# Designing a nanobody against an acetyltransferase

The starting design is a 126-residue nanobody that sits against a helical stretch of its target, an acetyltransferase, and reaches across to neighbouring strands and loops. Every structure and binding outcome here comes from computational prediction, not measurement.

Target sequence: MNIRLANKNDAAVLVAIYAPYVEKTAITFEYDVPSMEEFSGRIEKTLERYPYLVAEEEGVILGYAYASTYYGREAYNWAVELSVYVADENRGRGIGKQLYDKLEEILEQQGFVHFLACIALPNDASISFHKKRGYQQVAHFPKIGYKFGCWYDTVWLQKSLDKPARPIKLFKDMNVESEW

Starting nanobody: QVQLVESGGGLVQAGGSLRLSCAASGNINGTNLKGWYRQTPGSQRELVATILTVGRREAGNTNYVDSVKGRFTISGDNAKNTVYLQMSSLKPEDTAVYYCNLLIPGDEGVDIYHYWGQGTQVTVSS

Here is the predicted structure of the unmutated complex.
């Protein structure tokens, strides 16, 4: 299994992975499955500032993870939101773990200090996954999202590094050779 | 459990055409991605073309690798659970084993299931 950067040509596979979350769950608050072209644009835009990673085996994508802006004001520049979409059908393969290990490594090298996950309830699997990685719940927003005729809570889980604020390096400006 | 059976490969002259077919056993409901990959010895599989079903909207959800765009057309027949790859203007570099693939996300998208055919050889002679 290999972890690599996503590119625009991955969009069809990634949309296929994402679509059931949109159509059947409140795990994402998005209402409509994005087009392949829109999703491709999201990948390219993310890669300007943040890593967007796929896990693959012999050319076949098994899952993906990426980071995004937590909030736009400069005081939040050291916080970043992480997302993962992967099914570990073998349970012992650790696809989500390998994606997040690499994602967190890159984000630390960029200078980020606070890693955040926003999880719509109920989602015990995602909460357990993040807690095992050292994330802790720091916020609960009751009934903040509306989908399928229902209100949903979100929780925020946070992992903070014991590091000072340092200048943030945009992902596009990183050396993508052996250091990541 | 899904099984995929490819057909339509063979030997063809450069500039010629072939049509690959892939029939899926079982009932495939919901979101799925049908596709064709190809592989030469010593290389990883390369995605060639995909067609995405979301609800009932198959048309307009096709994708192609740049090297085949304009020459290959993927299409589907949901009533027969079959996907086709029409290959035209074939070149020697299109020579490969072609694999049918079906990606089915599990319930709520928690699991990702890839199903593969056994492959069909396409050989393009110069």
């Amino acid at each position: 299994m290999n972890i690599r950067l996503a590119n625009k040509n991955d969009a069809a596979v990634l949309v296929a992975i994402y679509a059931p979350y949109v159509e059947k769950t409140a795990i994402t608050f998005e209402y409509d499955v994005p087009s392949m072209e829109e999703f491709s644009g999201r990948i390219e835009k993310t890669l300007e500032r943040y890593p967007y990673l796929v896990a693959e085996e012999e050319g076949v994508i098994l899952g993906y993870a990426y980071a995004s802006t937590y909030y736009g004001r400069e005081a939040y520049n050291w916080a970043v939101e992480l997302s993962v979409y992967v099914a570990d059908e073998n349970r012992g393969r650790g696809i989500g773990k390998q994606l997040y290990d690499k994602l967190e490594e890159i984000l630390e090298q960029q200078g980020f200090v606070h890693f955040l996950a926003c999880i719509a309830l109920p989602n015990d699997a995602s909460i357990s996954f993040h807690k095992k990685r050292g994330y802790q719940q720091v916020a609960h927003f009751p009934k903040i999202g509306y989908k399928f005729g229902c209100w949903y809570d979100t929780v925020w889980l946070q992992k903070s590094l014991d590091k000072p604020a340092r200048p943030i390096k945009l992902f596009k400006d990183m050396n993508v050779e052996s250091e990541w | 459990q899904v099984q995929l059976v490819e057909s339509g490969g063979g030997l063809v002259q450069a500039g010629g055409s072939l049509r690959l077919s892939c029939a899926a056993s079982g009932n495939i409901n919901g979101t799925n991605l049908k596709g064709w990959y190809r592989q030469t010895p010593g290389s990883q599989r390369e995605l060639v073309a995909t067609i995405l079903t979301v609800g009932r909207r198959e048309a307009g959800n096709t994708n192609y690798v740049d090297s085949v765009k304009g020459r290959f057309t993927i299409s589907g027949d949901n009533a027969k659970n079959t996907v086709y790859l029409q290959m035209s203007s074939l070149k020697p570099e299109d020579t490969a084993v072609y694999y049918c693939n079906l990606l089915i996300p599990g319930d709520e998208g928690v699991d990702i299931y890839h199903y593969w055919g056994q492959g069909t050889q396409v050989t393009v002679s110069s």

Residues are numbered sequentially along each chain, not by an antibody scheme. The nanobody's three binding loops, CDR1, CDR2 and CDR3, share the target's helical surface from Ala12 to Glu23. The end of CDR3 and the nearby framework meet target Glu58, Val60 and Ile61. Each design is made from, and compared with, the current lead, which at first is this starting nanobody.

## CDR1, CDR2 and the rim of CDR3

Is Leu52Met/Gly109Leu/Asp111Ser worth pursuing for binding? In CDR2, Leu52 rests on target Val15, Ala16 and Met36. In CDR3, Gly109 makes a backbone hydrogen bond to target Tyr21, and Asp111 grazes Ala87 and Glu89. This design is predicted to bind worse. It has no reliable placement on the target, and no single substitution can be blamed.

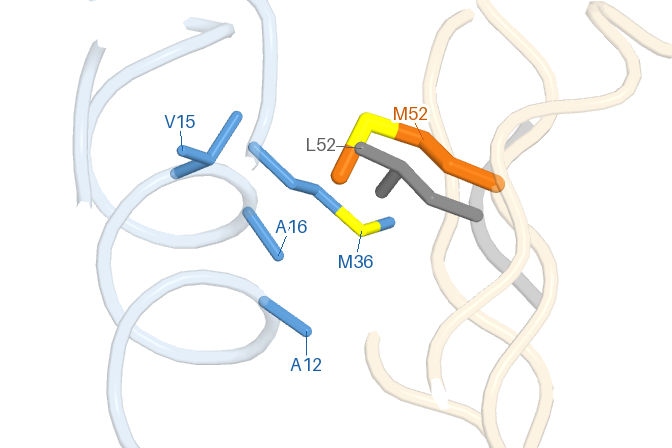
Leu52Met is shown with the old side chain in gray, the new one in orange, and target Ala12, Val15, Ala16 and Met36 in blue. Each close-up shows one of several predicted models, with close polar atoms joined by dashes; the text goes by what most predictions agree on, which may be fewer bonds.

What consequence does Thr31His have for binding? Thr31, in CDR1, lies against target Ala19 and hydrogen-bonds to Glu23. Predicted binding becomes much weaker, with no dependable pose. A histidine ring probably cannot reproduce the close fit of threonine's methyl and hydroxyl groups.

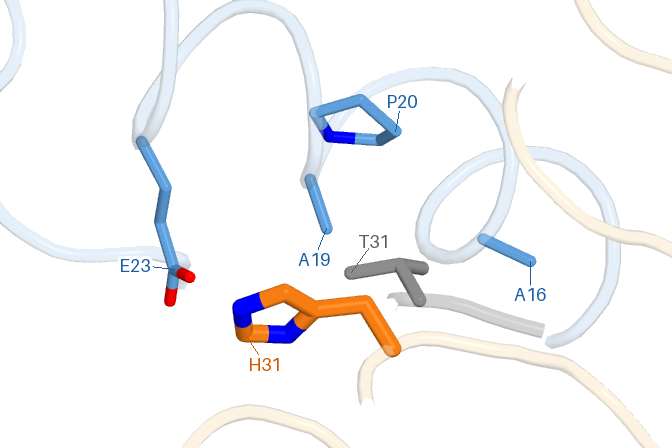
Thr31His is shown beside target Ala16, Ala19, Pro20 and Glu23.

Does Thr31Val/Leu103Tyr/Tyr113Asp damage the interface? Thr31 contacts target Ala19 and Glu23, while in CDR3 Leu103 brushes target Val13 and Ala16, and Tyr113 brushes Glu89. Yes, binding is expected to suffer, and the new contacts are uncertain. Valine keeps threonine's shape but lacks its hydroxyl, which may matter, though the other substitutions could equally be responsible.

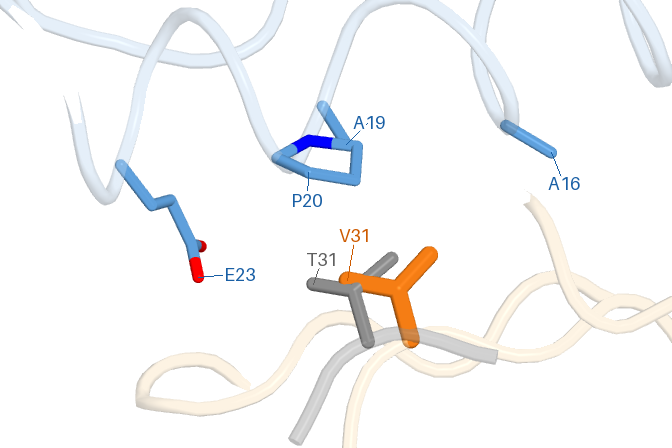
Thr31Val is shown beside target Ala16, Ala19, Pro20 and Glu23.

Is binding enhanced by Leu33Thr/Gly55Ala/Glu108Met? Leu33 in CDR1 covers target Ala12, Val13 and Ala16, Gly55 in CDR2 skims Glu23, and Glu108 in CDR3 leans on Thr25. No, modelled binding is diminished, and no clear pose emerges. One possible cause is that the smaller, more polar threonine covers Leu33's hydrophobic patch poorly.

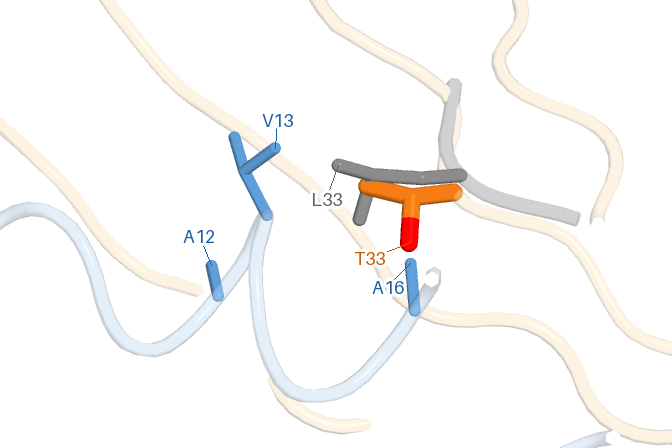
Leu33Thr is shown in an overlay with target Ala12, Val13 and Ala16.

Does Leu52Met alone strengthen the nanobody's hold, given that leucine sits against target Val15, Ala16 and Met36? No, predicted binding gets weaker, and the pose is uncertain. Methionine is also hydrophobic, so this patch may prefer leucine's branched, less flexible shape.

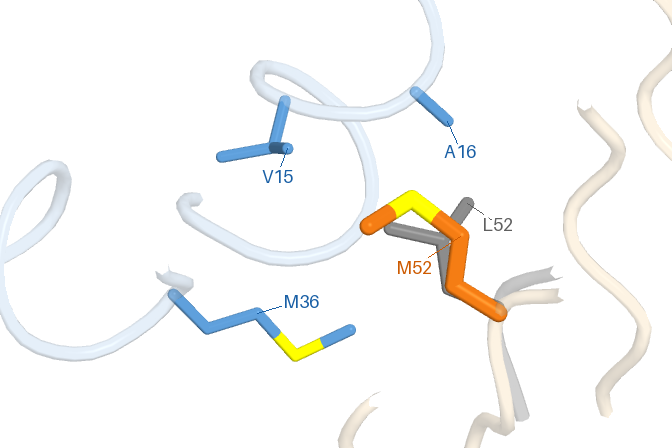
Leu52Met is shown against target Val15, Ala16 and Met36.

Is Asp111Glu/Tyr113Thr worth pursuing? Both original CDR3 residues lightly touch target Glu89, and Asp111 also grazes Ala87. Predicted binding is about the same, so the pair is not kept. Glu111 forms a salt bridge with target Arg91 but also lies against the negatively charged Asp88, while Thr113 just reaches Arg91. Attraction and repulsion may roughly cancel.

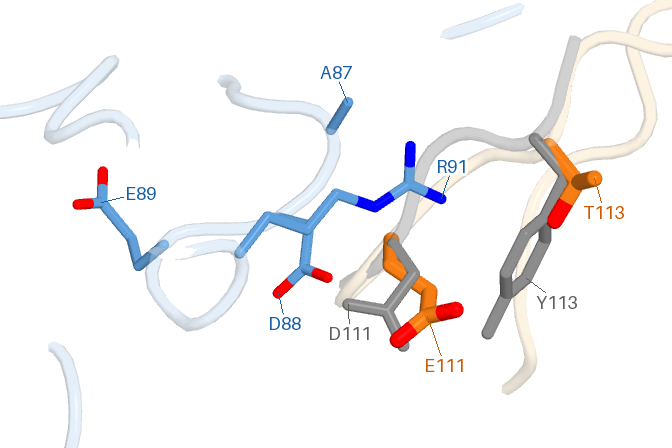
Asp111Glu/Tyr113Thr is shown near target Ala87, Asp88, Glu89 and Arg91.

What does Leu33Tyr/Val54Asn do to binding? Leu33 lies on target Ala12, Val13 and Ala16, and Val54 in CDR2 meets target Val33. Computed binding becomes much weaker, without a trustworthy pose. Tyrosine may crowd the helix, and asparagine may be too polar for a valine partner, but the two effects cannot be separated.

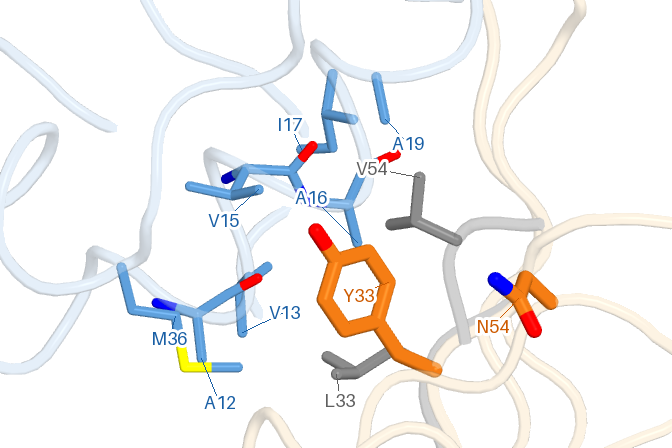
Leu33Tyr/Val54Asn is shown in an overlay with target residues including Ala12, Val13, Ala16 and Met36.

Does Thr31Phe/Asp111Trp harm the interface? Thr31 engages target Ala19 and Glu23, whereas Asp111 only skirts Ala87 and Glu89. Yes, binding is expected to suffer greatly, and neither ring can be placed reliably. Both add bulk, and phenylalanine cannot supply the side-chain hydrogen bond to Glu23, so either substitution may contribute.

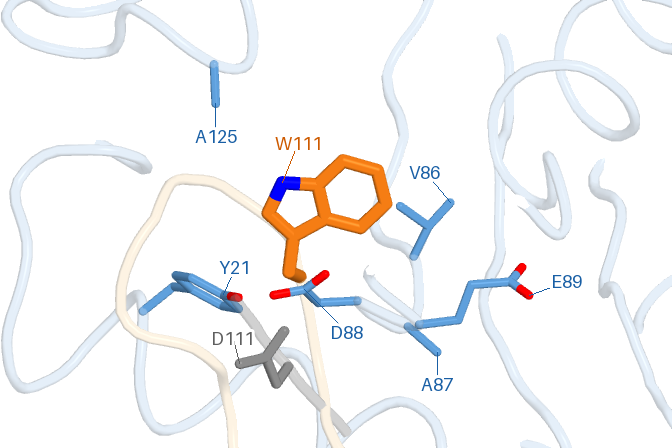
Asp111Trp is shown among target residues including Tyr21, Ala87, Asp88 and Glu89.

Is binding enhanced by Leu52Gly, at the contact with target Val15, Ala16 and Met36? No, it is predicted to diminish, with no settled pose. Glycine presumably leaves the patch uncovered. Together with the methionine result, this suggests that both side-chain volume and shape matter here.

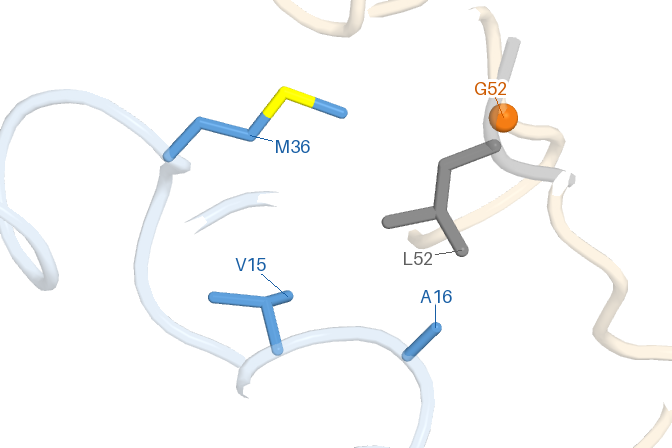
Leu52Gly is shown against target Val15, Ala16 and Met36.

## CDR3 around target Pro20

Does Pro105Leu strengthen the hold where this CDR3 proline rests on target Pro20? No, modelled binding gets much weaker. There are no dependable contacts to explain why, although a bulky hydrophobic group may be ill suited to a spot near the charged end of the helix.

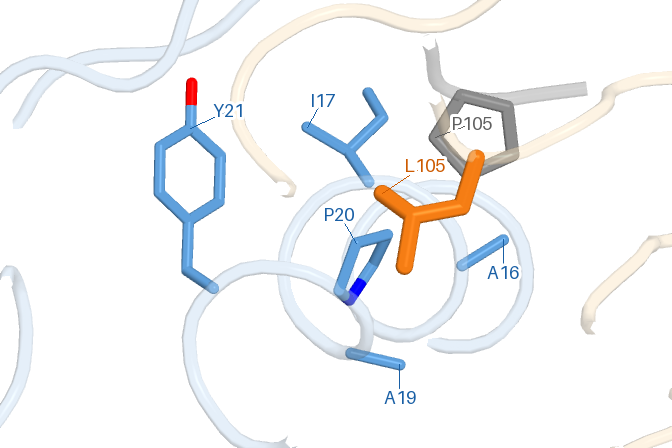
Pro105Leu is shown in an overlay with target Ala16, Ile17, Ala19, Pro20 and Tyr21.

Is Pro105Glu worth pursuing at that same contact with target Pro20? Yes, it is predicted to bind better, and it becomes the current lead. Glu105 keeps the Pro20 contact and forms a salt bridge with target Lys24, which plausibly outweighs the like charge of nearby Glu23.

The surrounding contacts shift too. Binder Gly106 and Gly109 gain backbone hydrogen bonds to Lys24, and binder Asn63 meets target Met36. Meanwhile, binder Leu33, Gln44 and Gly109 lose their respective contacts with Ala16, Glu58 and Tyr21.

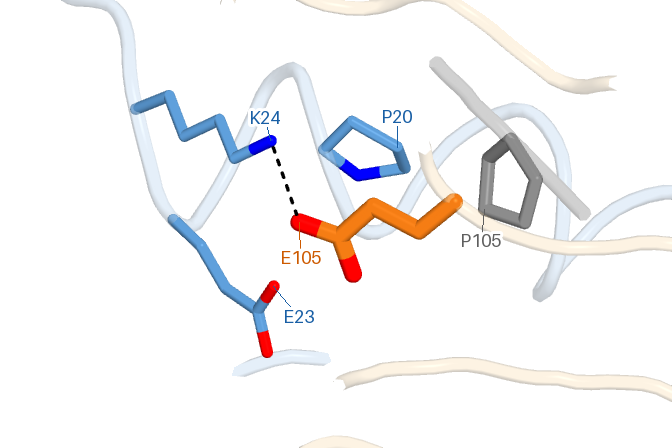
Pro105Glu is shown in an overlay with target Pro20, Glu23 and Lys24.

What consequence does Ile104Asn/Val110Pro have? In CDR3, Ile104 has no consistent target contact, while Val110 lies against target Pro20, Tyr21 and Asp88. Predicted binding becomes stronger, and both substitutions join Glu105 in the current lead.

Pro110 touches target Pro20, Tyr21 and Thr25, while Asn104 finds no regular partner. Binder Leu33 and Gln44 regain Ala16 and Glu58, and Asn63 leaves Met36. Proline may stiffen the loop in a useful shape, though an indirect effect of Asn104 is also possible.

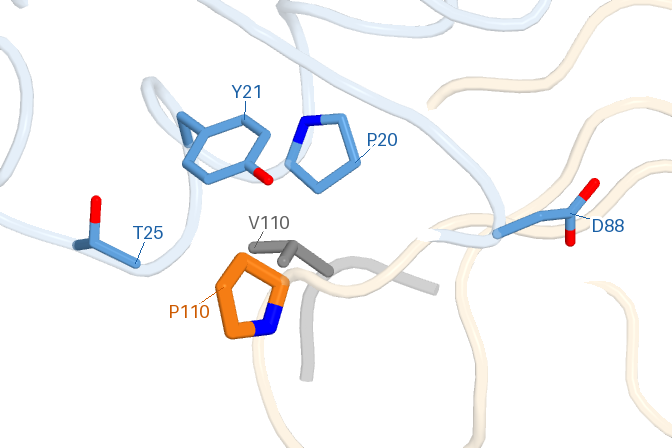
Val110Pro is shown beside target Pro20, Tyr21, Thr25 and Asp88.

## The strand contacts and the helix edge

Does Ile112Val/His114Tyr damage the interface? In CDR3, Ile112 nestles among target Ile17, Pro20 and Ala87 and bonds backbone to backbone with Asp88. His114 rests on target Val60 and hydrogen-bonds to the Ile61 backbone. Yes, binding is expected to suffer greatly. The pose is uncertain, so contacts offer no explanation.

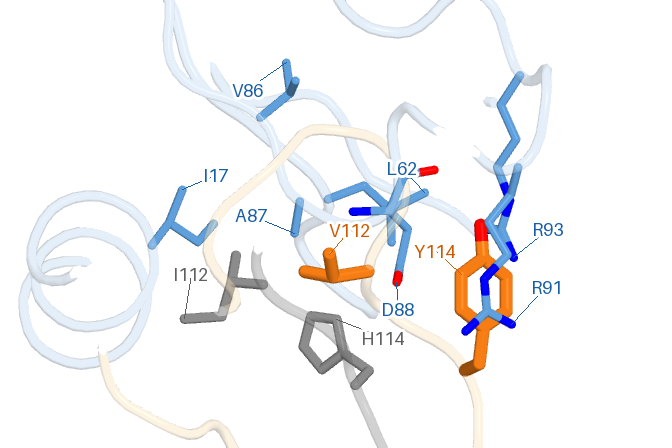
Ile112Val/His114Tyr is shown in an overlay with target residues including Ile17, Leu62, Ala87 and Asp88.

Is binding enhanced by Gly106Glu/His114Tyr? In the current lead, Gly106 only brushes target Lys24, and His114 meets Val60 and Ile61. No, computed binding is sharply diminished, with no reliable placement. Losing glycine's flexibility might disturb CDR3, but that substitution is not tested alone.

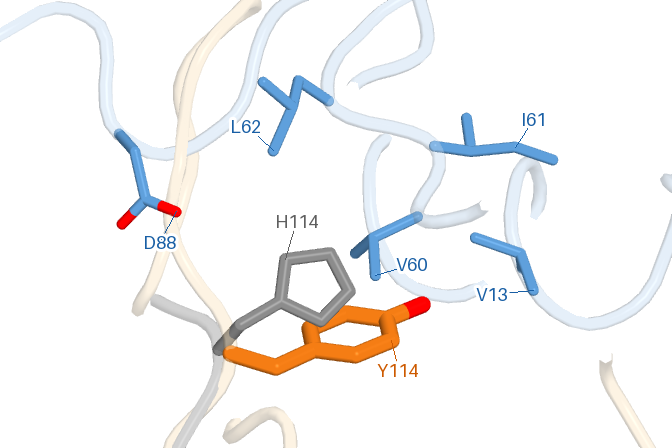
His114Tyr is shown in an overlay with target Val13, Val60, Ile61, Leu62 and Asp88.

Does Thr31Ile/Ile112Val/His114Tyr strengthen the hold? Thr31 touches target Ala19 and Glu23, Ile112 sits between the helix and Ala87, and His114 meets Val60 and Ile61. No, predicted binding gets much weaker, and the pose is unclear. The two CDR3 substitutions already fare badly without Thr31Ile, so this says little about position 31.

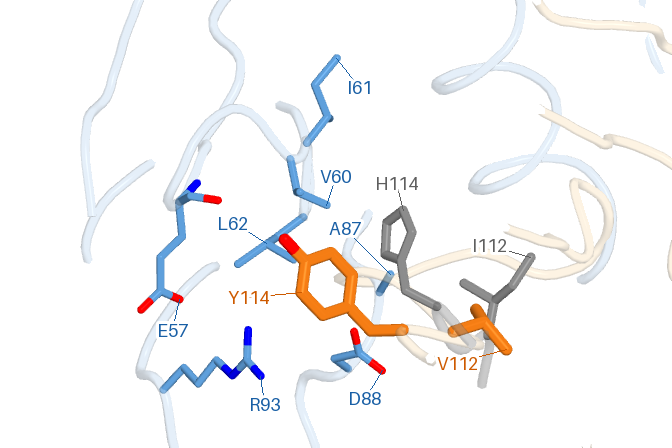
Ile112Val/His114Tyr is shown in an overlay with target residues including Val60, Ile61, Ala87 and Asp88.

Is Glu105Ala/Ile112Val/His114Tyr worth pursuing? Glu105 touches target Pro20 and pairs with Lys24, close to Glu23. Ile112 contacts target Ile17, Pro20, Ala87 and Asp88, and His114 contacts Val60 and Ile61. Yes, this design is predicted to bind better, and all three substitutions enter the current lead.

Ala105 keeps the Pro20 contact, shedding both the salt bridge and the like-charge pairing. Val112 preserves isoleucine's contacts, Tyr114 keeps histidine's and adds packing against Ile61, and binder Asn63 returns to Met36. Because Ile112Val/His114Tyr fares badly alongside Glu105, alanine makes the difference in this combination. Perhaps a small, neutral residue lets the loop settle in a way that suits the other two.

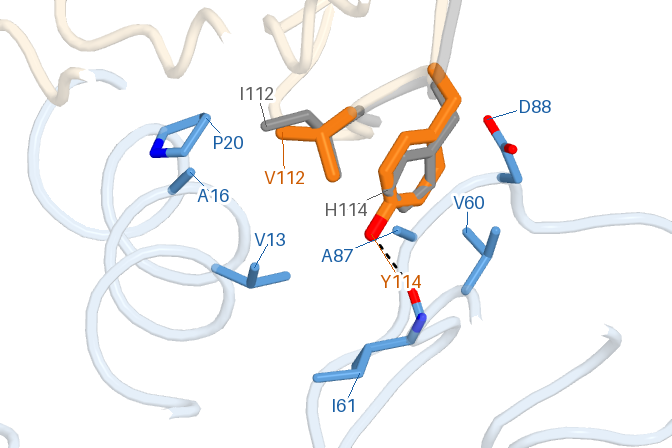
Ile112Val/His114Tyr is shown among target residues including Pro20, Val60, Ile61, Ala87 and Asp88.

What does Thr31Ile/Gly106Glu do to binding? Thr31 rests on target Ala19 and now makes both side-chain and backbone hydrogen bonds to Glu23, while Gly106 has a backbone hydrogen bond to target Lys24. Modelled binding becomes much weaker, leaving no credible pose. Either substitution could upset the polar contacts at this end of the helix.

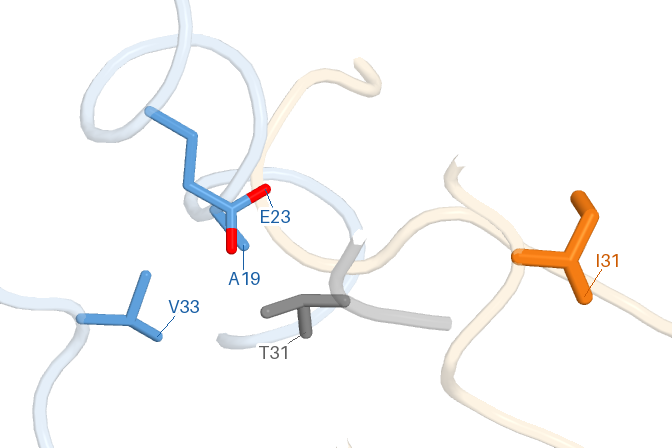
Thr31Ile is shown in an overlay with target Ala19, Glu23 and Val33.

Does Thr31Ile/Val112Ile/Tyr114His harm the interface? Thr31 holds target Ala19 and Glu23, Val112 contacts Ile17, Pro20, Ala87 and Asp88, and Tyr114 covers Val60 and Ile61. Yes, binding is expected to suffer.

Ile31 makes no lasting target contact, and Ile112 misses Ile17. His114 gives up packing against Ile61, though it keeps that hydrogen bond and gains contacts with target Asp88 and Arg91. Binder Gly109 also loses Lys24, and Pro110 loses Pro20. Losing threonine's bonds to Glu23 is a plausible cause, but the CDR3 reversions may share the blame.

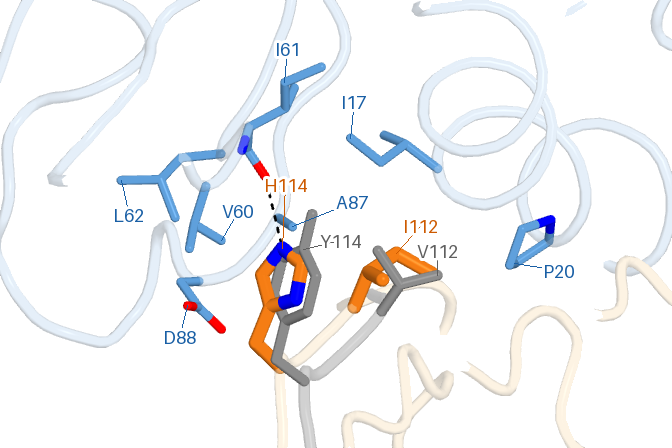
Val112Ile/Tyr114His is shown among target residues including Ile17, Pro20, Val60, Ile61 and Asp88.

## The whole interface

The best design overall carries Ile104Asn/Pro105Ala/Val110Pro/Ile112Val/His114Tyr, all in CDR3. It is predicted to bind far better than the starting nanobody, and its interface is modelled with confidence.

Final nanobody: QVQLVESGGGLVQAGGSLRLSCAASGNINGTNLKGWYRQTPGSQRELVATILTVGRREAGNTNYVDSVKGRFTISGDNAKNTVYLQMSSLKPEDTAVYYCNLLNAGDEGPDVYYYWGQGTQVTVSS

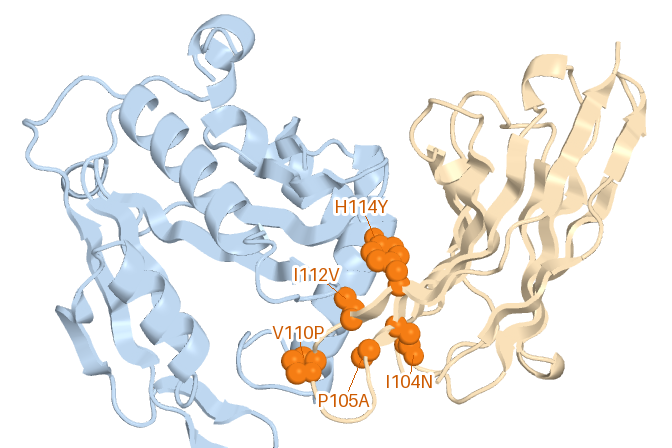
The final complex is shown with the target in pale blue, the binder in pale orange, and side chains that differ from the start as orange spheres.

What does this target want from a binder? The predictions favor compact hydrophobic side chains along its helical face, with binder Leu33 on target Ala12, Val13 and Ala16, and binder Leu52 on Val15. At the polar end of that surface, they favor the small, hydroxyl-bearing Thr31 opposite target Glu23, and glycines at binder positions 106 and 109 whose backbones bond to Lys24.

In CDR3, the favored combination puts a small Ala105 on target Pro20 and a rigid Pro110 against Pro20, Tyr21 and Thr25. A branched Val112 sits among target Ile17, Pro20 and Ala87, with its backbone bonded to Asp88, and an aromatic Tyr114 lies over Val60 and Ile61. These choices are best treated as a set, since the Val112 and Tyr114 pair does well with Ala105 and poorly with Glu105.

The predictions argue against methionine or glycine at binder position 52 and leucine at 105. Every design that replaces Thr31, Leu33 or Gly106 also fares worse, although among those only Thr31His is tested alone.